# Designing a nanobody against a bacterial pyrophosphokinase

The target is 2-amino-4-hydroxy-6-hydroxymethyldihydropteridine pyrophosphokinase from a Saprospirales bacterium.

Target sequence: MAIAHIHIGTNQGDLANNLRTAIDKLRSKGNILDKSHIYETEAWGKVDQPNYYNMAVTYETKLDPYALLQLVNEIEDELGRVRKEKWGERIIDLDVITYDDKVISDEKLTIPHKHMAERNFVLVPMIEIAGEWIHPVKDKTIDELYIECLDTCDVILIDKTI

Starting nanobody, numbered sequentially along the chain: QVQLVESGGGLVQAGDSLRLSCAASGRAFLYTAMGWFRQALGKEREFVAVISYSEKITYYTDSVKGRFTISRDNAKNTVYLQMNSLKPEDTAVYYCARVFGLLLLLRTGEVLADYWGQGTQVTVSS

In silico complex, binder last:
Amino acid sequence: MAIAHIHIGTNQGDLANNLRTAIDKLRSKGNILDKSHIYETEAWGKVDQPNYYNMAVTYETKLDPYALLQLVNEIEDELGRVRKEKWGERIIDLDVITYDDKVISDEKLTIPHKHMAERNFVLVPMIEIAGEWIHPVKDKTIDELYIECLDTCDVILIDKTI
Amino acid sequence: QVQLVESGGGLVQAGDSLRLSCAASGRAFLYTAMGWFRQALGKEREFVAVISYSEKITYYTDSVKGRFTISRDNAKNTVYLQMNSLKPEDTAVYYCARVFGLLLLLRTGEVLADYWGQGTQVTVSS
């Protein structure tokens, strides 16, 4: 059994229900050991984009890193896209952030996640469930990465439970 | 559901020692800090002590420094508070909780905690 951390984000449709559905699909293939609260962030770019809901989970799995990547991609595909176009907005985004203390860097997969240390919407939920996890390349805890992070994105706790 | 269960409280005399335990029911709190808090009758809950997951960082409220020691056994999913030289003003219900954002706590004093246990009463008589 391995311990992975997965970020889940959504800004299309019924945001809380999208998170709940993604968690249920993950639970069918492994164990959710912990879940963060939901955090709201503004979307960058176009003026009229809706805010994101973000959360992180601690996921216990027998899947290896590549099989886990395949699972999260399958969950994204099952929930689909707005307008069902190839480049349309996804209803849900799932990212594998960590997989035990492994370091993987190839064309298919980068673990720990390539951009985790630069994104408040990843770091803040991760602080809640794994703040003292040590990044095996940067040799810093999630707490330390957050303190050093230059991202100015506001991450606002939402009083909802899923 | 995750539950934290405190034990080890009781009635003691000033100057005595007690050891509190906090056990997590059915799982470990991986990669997170754990803390002790207390609430005296008619007062708000206050921070007492925190320990990092690595056990290398501890922090205490001023009134207990040098008298109380927080420790943890990650293999047993248990956190302890050794309370020495107890005073009547230490009388309170003691709670354990998961503490997140440990470095923010150390920088700002802000405490973020959840998964509160039921508490254990400590009463220190003169």

All structures and binding effects described here come from computer prediction, not from laboratory measurement.

## Contacts of CDR3 and CDR1

Think of Leu104→Arg, in the binder's CDR3, as a predicted downgrade to binding. The leucine has no lasting contact with the target, yet the arginine mutant cannot be placed with confidence. The position lies near target Ile127, Tyr146 and Ile147, so a charge may be unwelcome in these nonpolar surroundings. The starting design remains the running best.

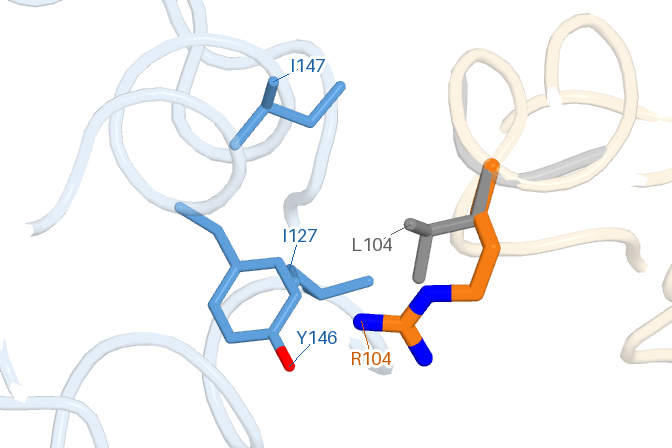
Leu104→Arg laid onto the earlier pose, with the old side chain in gray, the new one in orange, and target Ile127, Tyr146 and Ile147 in blue. Throughout, dashed lines are the polar contacts of just the one model drawn; the text counts only contacts that most of the models share.

For Ala28→Gly in CDR1, the predicted outcome is a gain of affinity. Neither residue makes steady contact, but the neighboring binder Arg27 changes partners. It leaves target Leu33 and Asp34 and forms a salt bridge with Glu60. Glycine allows backbone angles that alanine disfavors, which may let the loop reorient. This mutant becomes the running best.

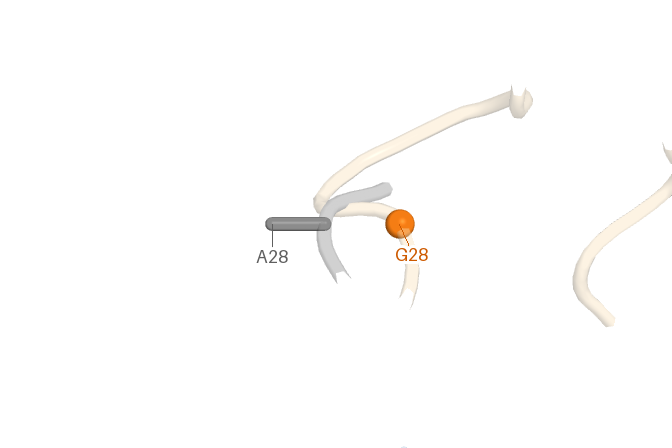
Ala28→Gly, with no target residue close enough to be drawn.

Bearing Asp114→Ser in CDR3, the binder is predicted to hold the target with about the same strength. The aspartate sits near the like charge of target Glu128, whereas serine only grazes Glu128 and His37. Binder Tyr115 also gains a hydrogen bond to the backbone of target Lys35. The apparent repulsion seems to cost little, and Asp114 stays.

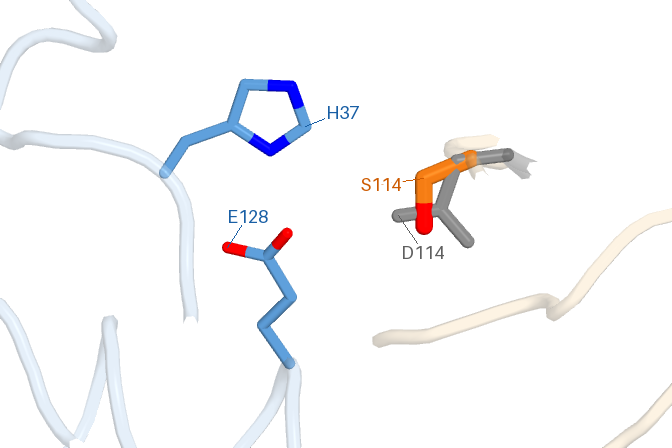
Asp114→Ser beside target His37 and Glu128.

## Around the target's Ala130–Trp133 loop

Benchmarked against the running best, the mutant combining Tyr31→Met, Ser52→Tyr, Arg107→Ile and Asp114→Lys ranks far lower for predicted binding. In the running best, Tyr31 of CDR1 packs against target His5, Ala130, Glu132 and Trp133, and its backbone hydrogen-bonds to those of Gly131 and Glu132. Ser52 of CDR2 brushes target Glu132, Arg107 of CDR3 rests on Ile147, and Asp114 lies near Glu128. The mutant has no reliable pose. Losing the ring at 31 or crowding position 52 could be responsible, but the edits cannot be separated, and none is kept.

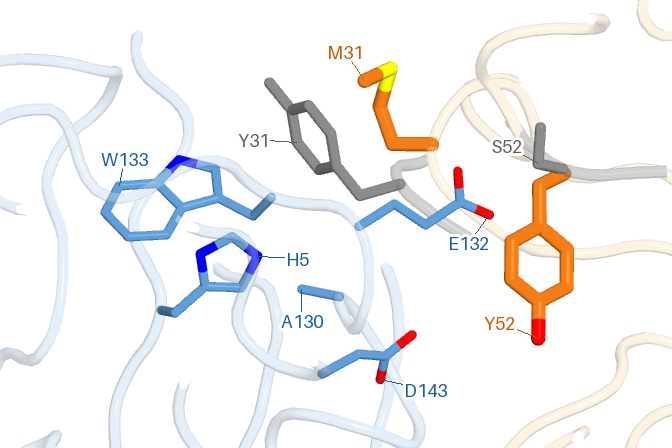
Tyr31→Met and Ser52→Tyr laid onto the earlier pose, with target His5, Ala130, Glu132, Trp133 and Asp143.

Put simply, Arg27→His, Tyr31→Trp, Ser52→His and Tyr115→Ala together are expected to make the binder stick far less tightly. Again no dependable pose emerges. The edits enlarge two side chains beside the target loop, remove the arginine that pairs with target Glu60, and delete the CDR3 tyrosine that hydrogen-bonds to target Asp34. Any of these could matter, and the set is discarded.

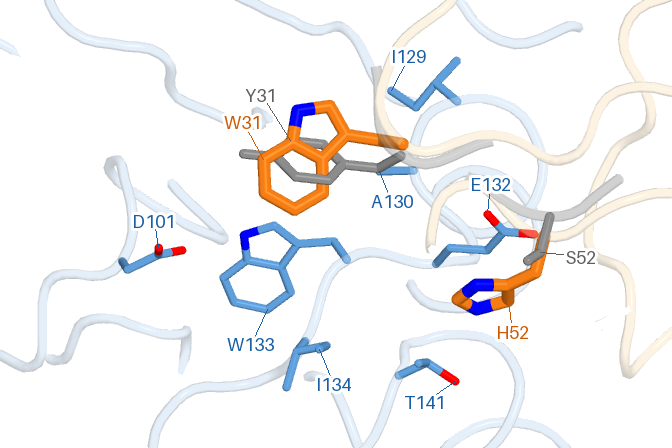
Tyr31→Trp and Ser52→His with target Asp101, Ile129, Ala130, Glu132, Trp133, Ile134 and Thr141.

## CDR3 and the neighboring aromatic contacts

With Leu103→Met, Leu104→Arg, Leu105→Phe and Val111→Leu, all in CDR3, the direction of predicted binding is sharply downward. Of the original residues, only Leu103 has steady contacts, lying against Asp143, Glu144 and Ile147 on a target helix. The mutant's placement is uncertain. Arg104 is a natural suspect because it was unfavorable alone, though the other edits may add to the loss. The running best is unchanged.

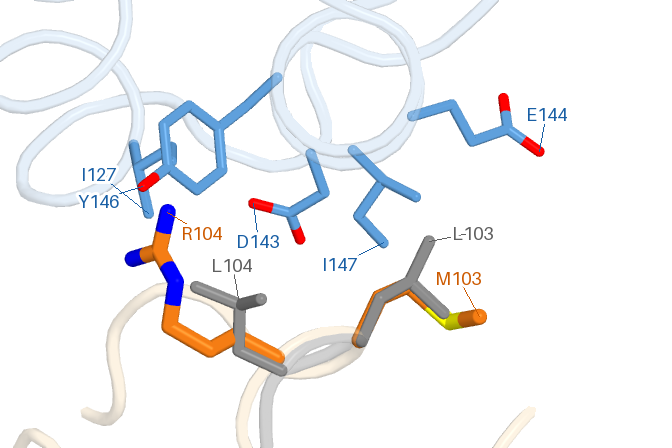
Leu103→Met and Leu104→Arg laid onto the earlier pose, with target Ile127, Asp143, Glu144, Tyr146 and Ile147.

Think of Tyr31→His as a major downgrade to predicted binding. This single edit leaves the model without a convincing pose. Histidine is aromatic, but its ring is smaller and more polar than tyrosine's, and it probably fills the space among target His5, Ala130 and Trp133 poorly. Tyr31 stays.

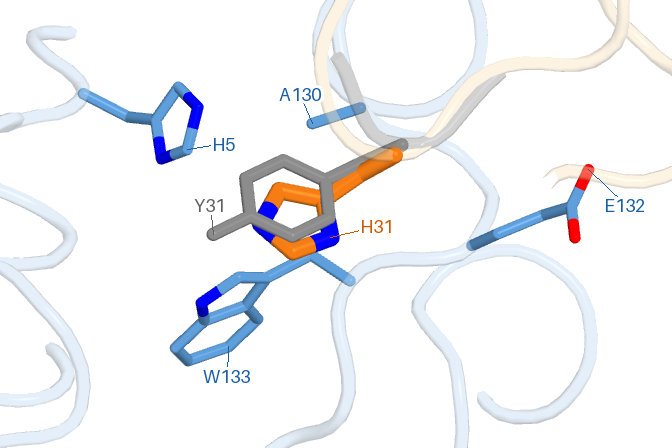
Tyr31→His with target His5, Ala130, Glu132 and Trp133.

For Asp114→Gln, the predicted outcome is essentially no change in affinity. Like serine, glutamine removes the negative charge near target Glu128 and makes only glancing contact with Glu128 and His37. Two uncharged replacements of different sizes now suggest that this position contributes little. The running best keeps its aspartate.

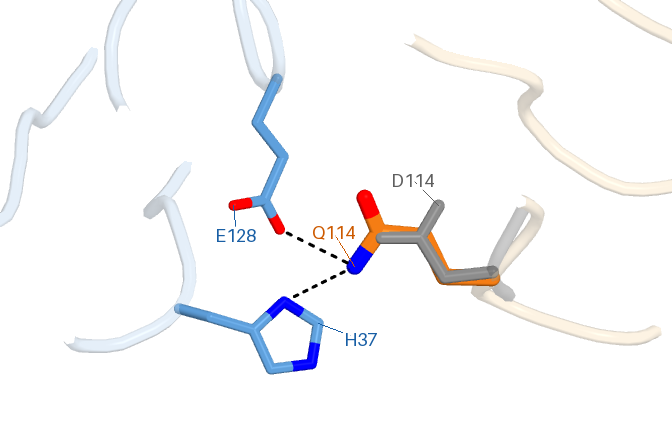
Asp114→Gln beside target His37 and Glu128.

Bearing Tyr53→Arg in CDR2, the binder is predicted to bind far less strongly. The tyrosine packs on target Glu132 and hydrogen-bonds to it through the backbone. Arginine might seem a good partner for a glutamate, but the mutant finds no trustworthy pose. The site may need a flat ring to lie against Glu132 more than it needs an opposite charge. Tyr53 is retained.

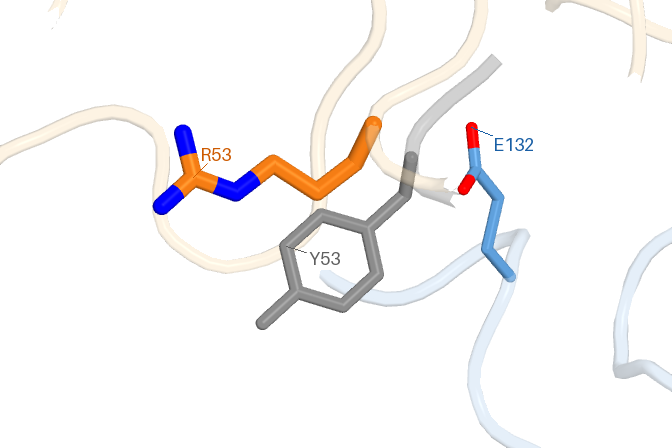
Tyr53→Arg beside target Glu132.

Benchmarked against the running best, the Tyr31→Phe mutant ranks about equally for predicted binding. Phenylalanine preserves the packing on target His5, Ala130 and Trp133 and the backbone hydrogen bonds to Gly131 and Glu132, losing only the packing on Glu132. Taken with the histidine result, this suggests that the six-membered ring matters and the hydroxyl is dispensable. With nothing gained, tyrosine stays.

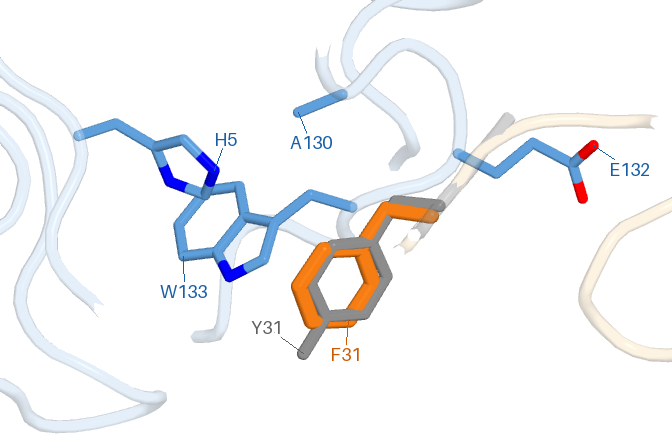
Tyr31→Phe with target His5, Ala130, Glu132 and Trp133.

Put simply, Ser52→Asn is expected to make the binder stick much less tightly. Serine makes only light contact with target Glu132, yet with asparagine the complex can no longer be modelled confidently. There may be little room here, or serine may help shape CDR2. Both readings fit the earlier mutants with tyrosine or histidine at 52, although those carried other edits. Ser52 is kept.

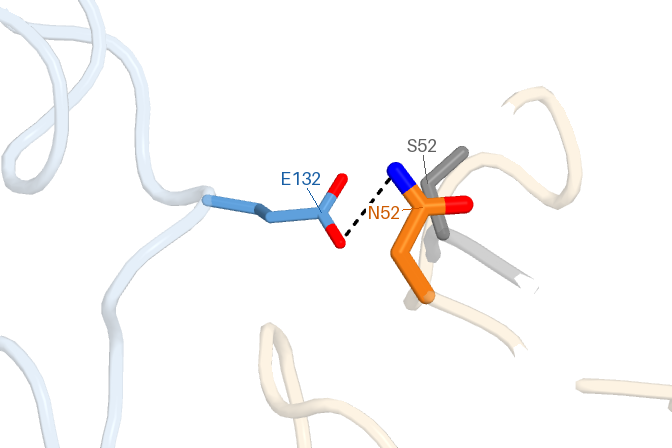
Ser52→Asn beside target Glu132.

## The target's Asp143 helix and the surrounding binder loops

With Leu30→Ile in CDR1 and Leu103→Met, Leu105→Phe and Leu112→Tyr in CDR3, the direction of predicted binding is upward. Met103 gives up leucine's contact with target Ile147 but still packs on Asp143 and Glu144. Its backbone now hydrogen-bonds to Asp143, as does that of binder Leu102. Position 30 shifts from grazing target Ile129 and Ala130 to grazing Ile3, Thr58 and Ile129, while positions 105 and 112 still lack steady contacts.

Unbranched, flexible methionine may let CDR3 settle against the helix, but no edit can be credited alone. Met103 and Phe105 also appeared in the earlier mutant with Arg104, which strengthens the suspicion of that arginine. All four edits enter the running best.

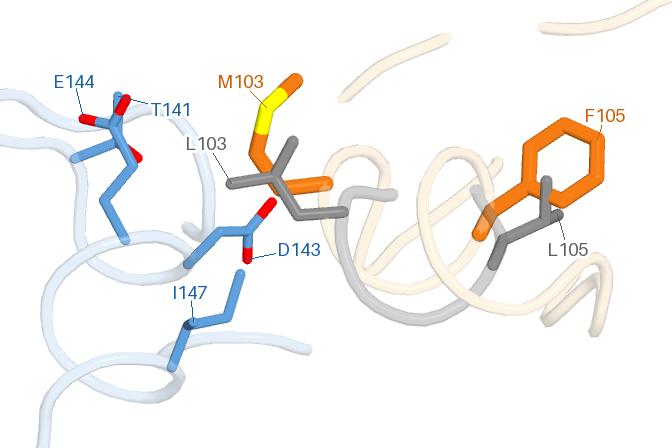
Leu103→Met and Leu105→Phe with target Thr141, Asp143, Glu144 and Ile147.

Think of Lys56→Asp, in CDR2, as an upgrade to predicted binding. The edit reverses a charge, but neither side chain touches the target consistently, so the contacts do not explain the gain. Asp56 is carried forward.

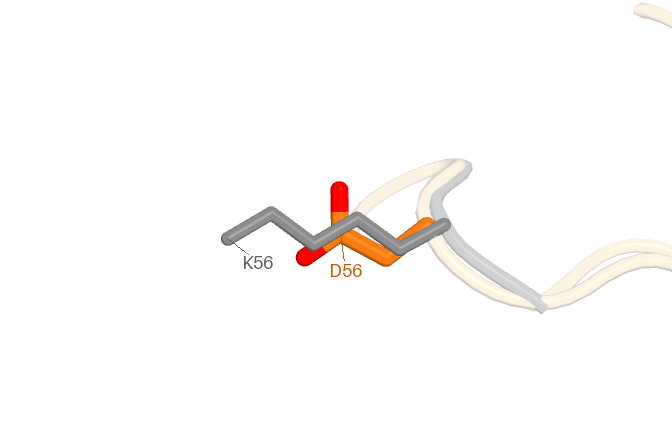
Lys56→Asp, with no target residue near enough to be drawn.

For Gly28→Ala and Phe29→Leu in CDR1, combined with Met103→Arg and Leu106→Ile in CDR3, the predicted outcome is a large loss of affinity. Arg103 looks well matched, adding salt bridges with target Glu132 and Glu144 while keeping the backbone bond to Asp143. However, binder Ala33 loses its backbone hydrogen bond to Glu132. Ala28 brushes target Leu33, position 29 loses a faint contact with Asp34, and position 106 stays clear of the target. Undoing the favorable glycine edit may account for part of the loss. New salt bridges do not guarantee a better prediction, and the set is dropped.

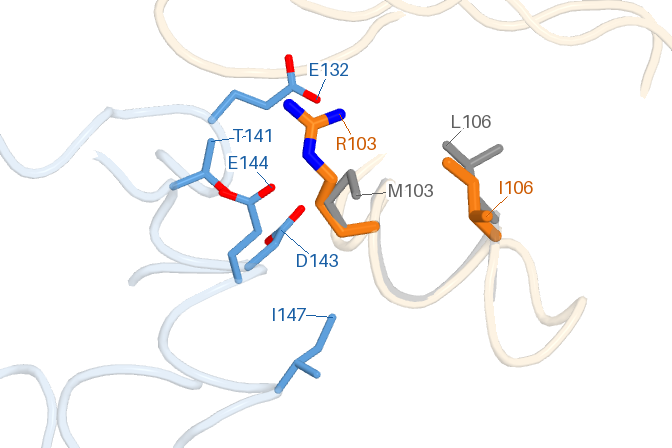
Met103→Arg and Leu106→Ile with target Glu132, Thr141, Asp143, Glu144 and Ile147.

Bearing Leu102→Phe in CDR3, the binder is predicted to bind less strongly. Both residues make the same backbone hydrogen bond to target Asp143, so the contacts offer no explanation. The larger, stiffer side chain may suit the loop less well. Leu102 stays.

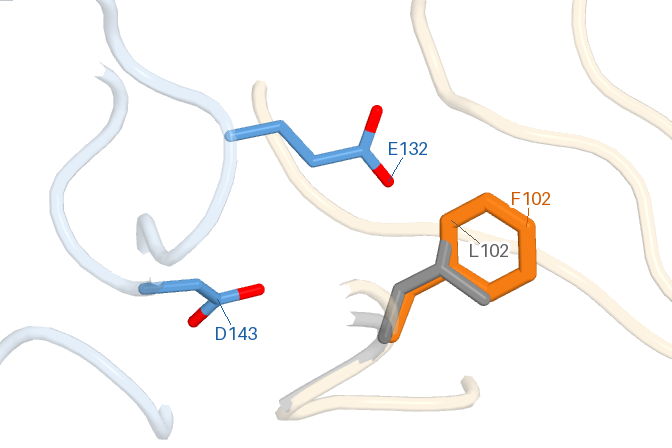
Leu102→Phe with target Glu132 and Asp143.

Benchmarked against the running best, the Gly101→Tyr mutant in CDR3 ranks far lower for predicted binding. Glycine only skims target Ile127 and Asp143. Tyrosine packs on Val124 and Ile127 and hydrogen-bonds to Tyr39 and the Val124 backbone. Binder Arg98 also gains a salt bridge with target Glu128, and Met103 reaches Ile147.

In exchange, binder Leu102 and Met103 both lose their backbone bonds to target Asp143, and Leu104 loses the packing it has by now acquired on Tyr146. The bulky ring probably pushes CDR3 out of its position along the helix. Gly101 is retained.

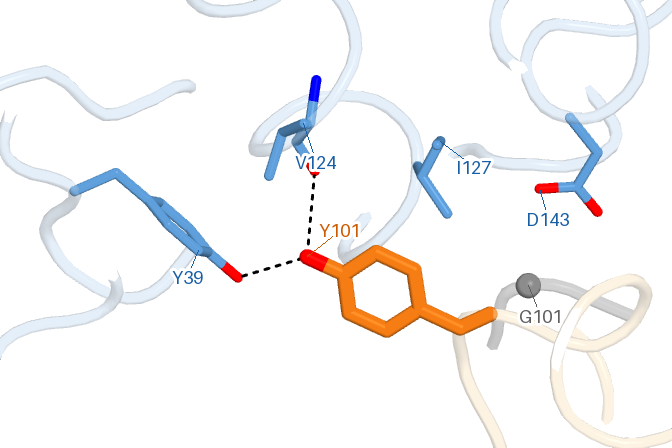
Gly101→Tyr with target Tyr39, Val124, Ile127 and Asp143.

Put simply, Ile30→Thr, Tyr53→Phe, Met103→Leu and Tyr115→Lys together are expected to make the binder stick far less tightly. Thr30 loses isoleucine's packing on target Ile3 and only brushes Ile129, while Lys115 trades a hydrogen bond to Asp34 for slight contact. Leu103 packs on Asp143, Glu144 and Ile147 but lacks the backbone bond, and binder Leu104 comes away from Tyr146 and Ile147. Phe53 keeps tyrosine's contacts with target Glu132, and binder Tyr31 gains packing there. Several losses may add up, with none isolated, and the running best stands.

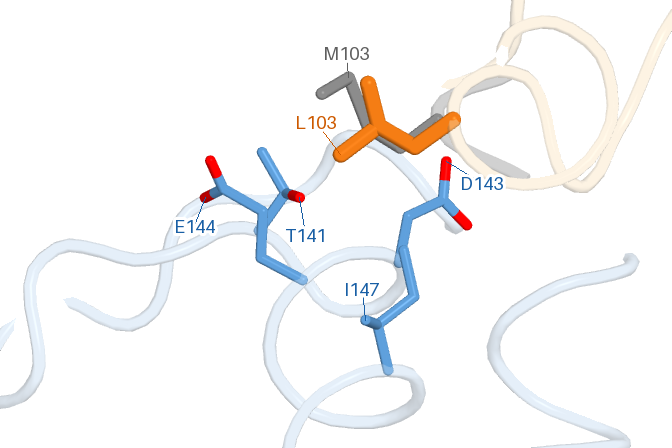
Met103→Leu with target Thr141, Asp143, Glu144 and Ile147.

## The interface as a whole

The best design carries Ala28→Gly, Leu30→Ile, Lys56→Asp, Leu103→Met, Leu105→Phe and Leu112→Tyr. It ranks far above the starting nanobody for predicted binding, although the modelled interface is only moderately confident.

Final sequence: QVQLVESGGGLVQAGDSLRLSCAASGRGFIYTAMGWFRQALGKEREFVAVISYSEDITYYTDSVKGRFTISRDNAKNTVYLQMNSLKPEDTAVYYCARVFGLMLFLRTGEVYADYWGQGTQVTVSS

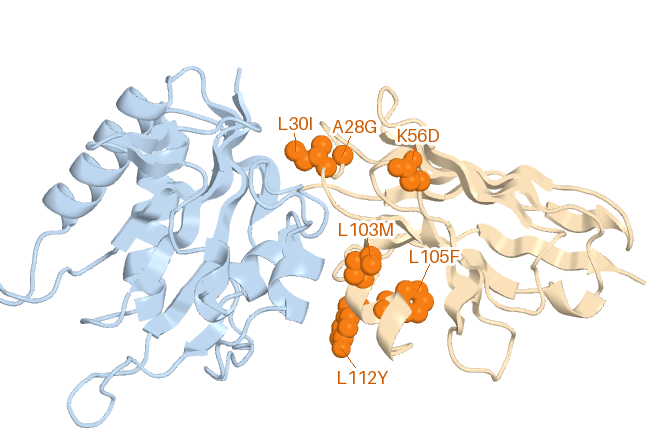
The final complex, with the target in pale blue, the binder in pale orange, and side chains that differ from the start as orange spheres.

At the target's Ala130–Trp133 loop, the predictions favor tyrosine or phenylalanine at binder position 31, a small serine at 52 and tyrosine at 53. Backbone hydrogen bonds from binder positions 31, 33 and 53 converge on target Glu132.

Along the target's Asp143 helix, they favor a CDR3 that lies close. Gly101 appears to leave room for the backbones of Leu102 and Met103 to reach Asp143, while binder Leu104 covers target Tyr146 and Ile147, and Arg107 also rests on Ile147. Binder Phe100 and Thr32, never varied, pack on the target's Ile127–Ile129 stretch.

At the target's strands, the favored design pairs binder Arg27 with Glu60, apparently helped by Gly28, and packs Ile30 on Ile3. Binder Arg98 and Tyr115 engage target Asp34. Asp56 is favored for reasons the contacts do not reveal, and position 114 tolerates serine or glutamine.

The predictions disfavor histidine at binder position 31, enlargement at 52, 101 or 102, and arginine at 53 or 104. Although this face of the target is rich in acidic residues, no mutant that introduces arginine or lysine improves predicted binding. The results instead favor well-fitted nonpolar side chains and a backbone free to make its hydrogen bonds.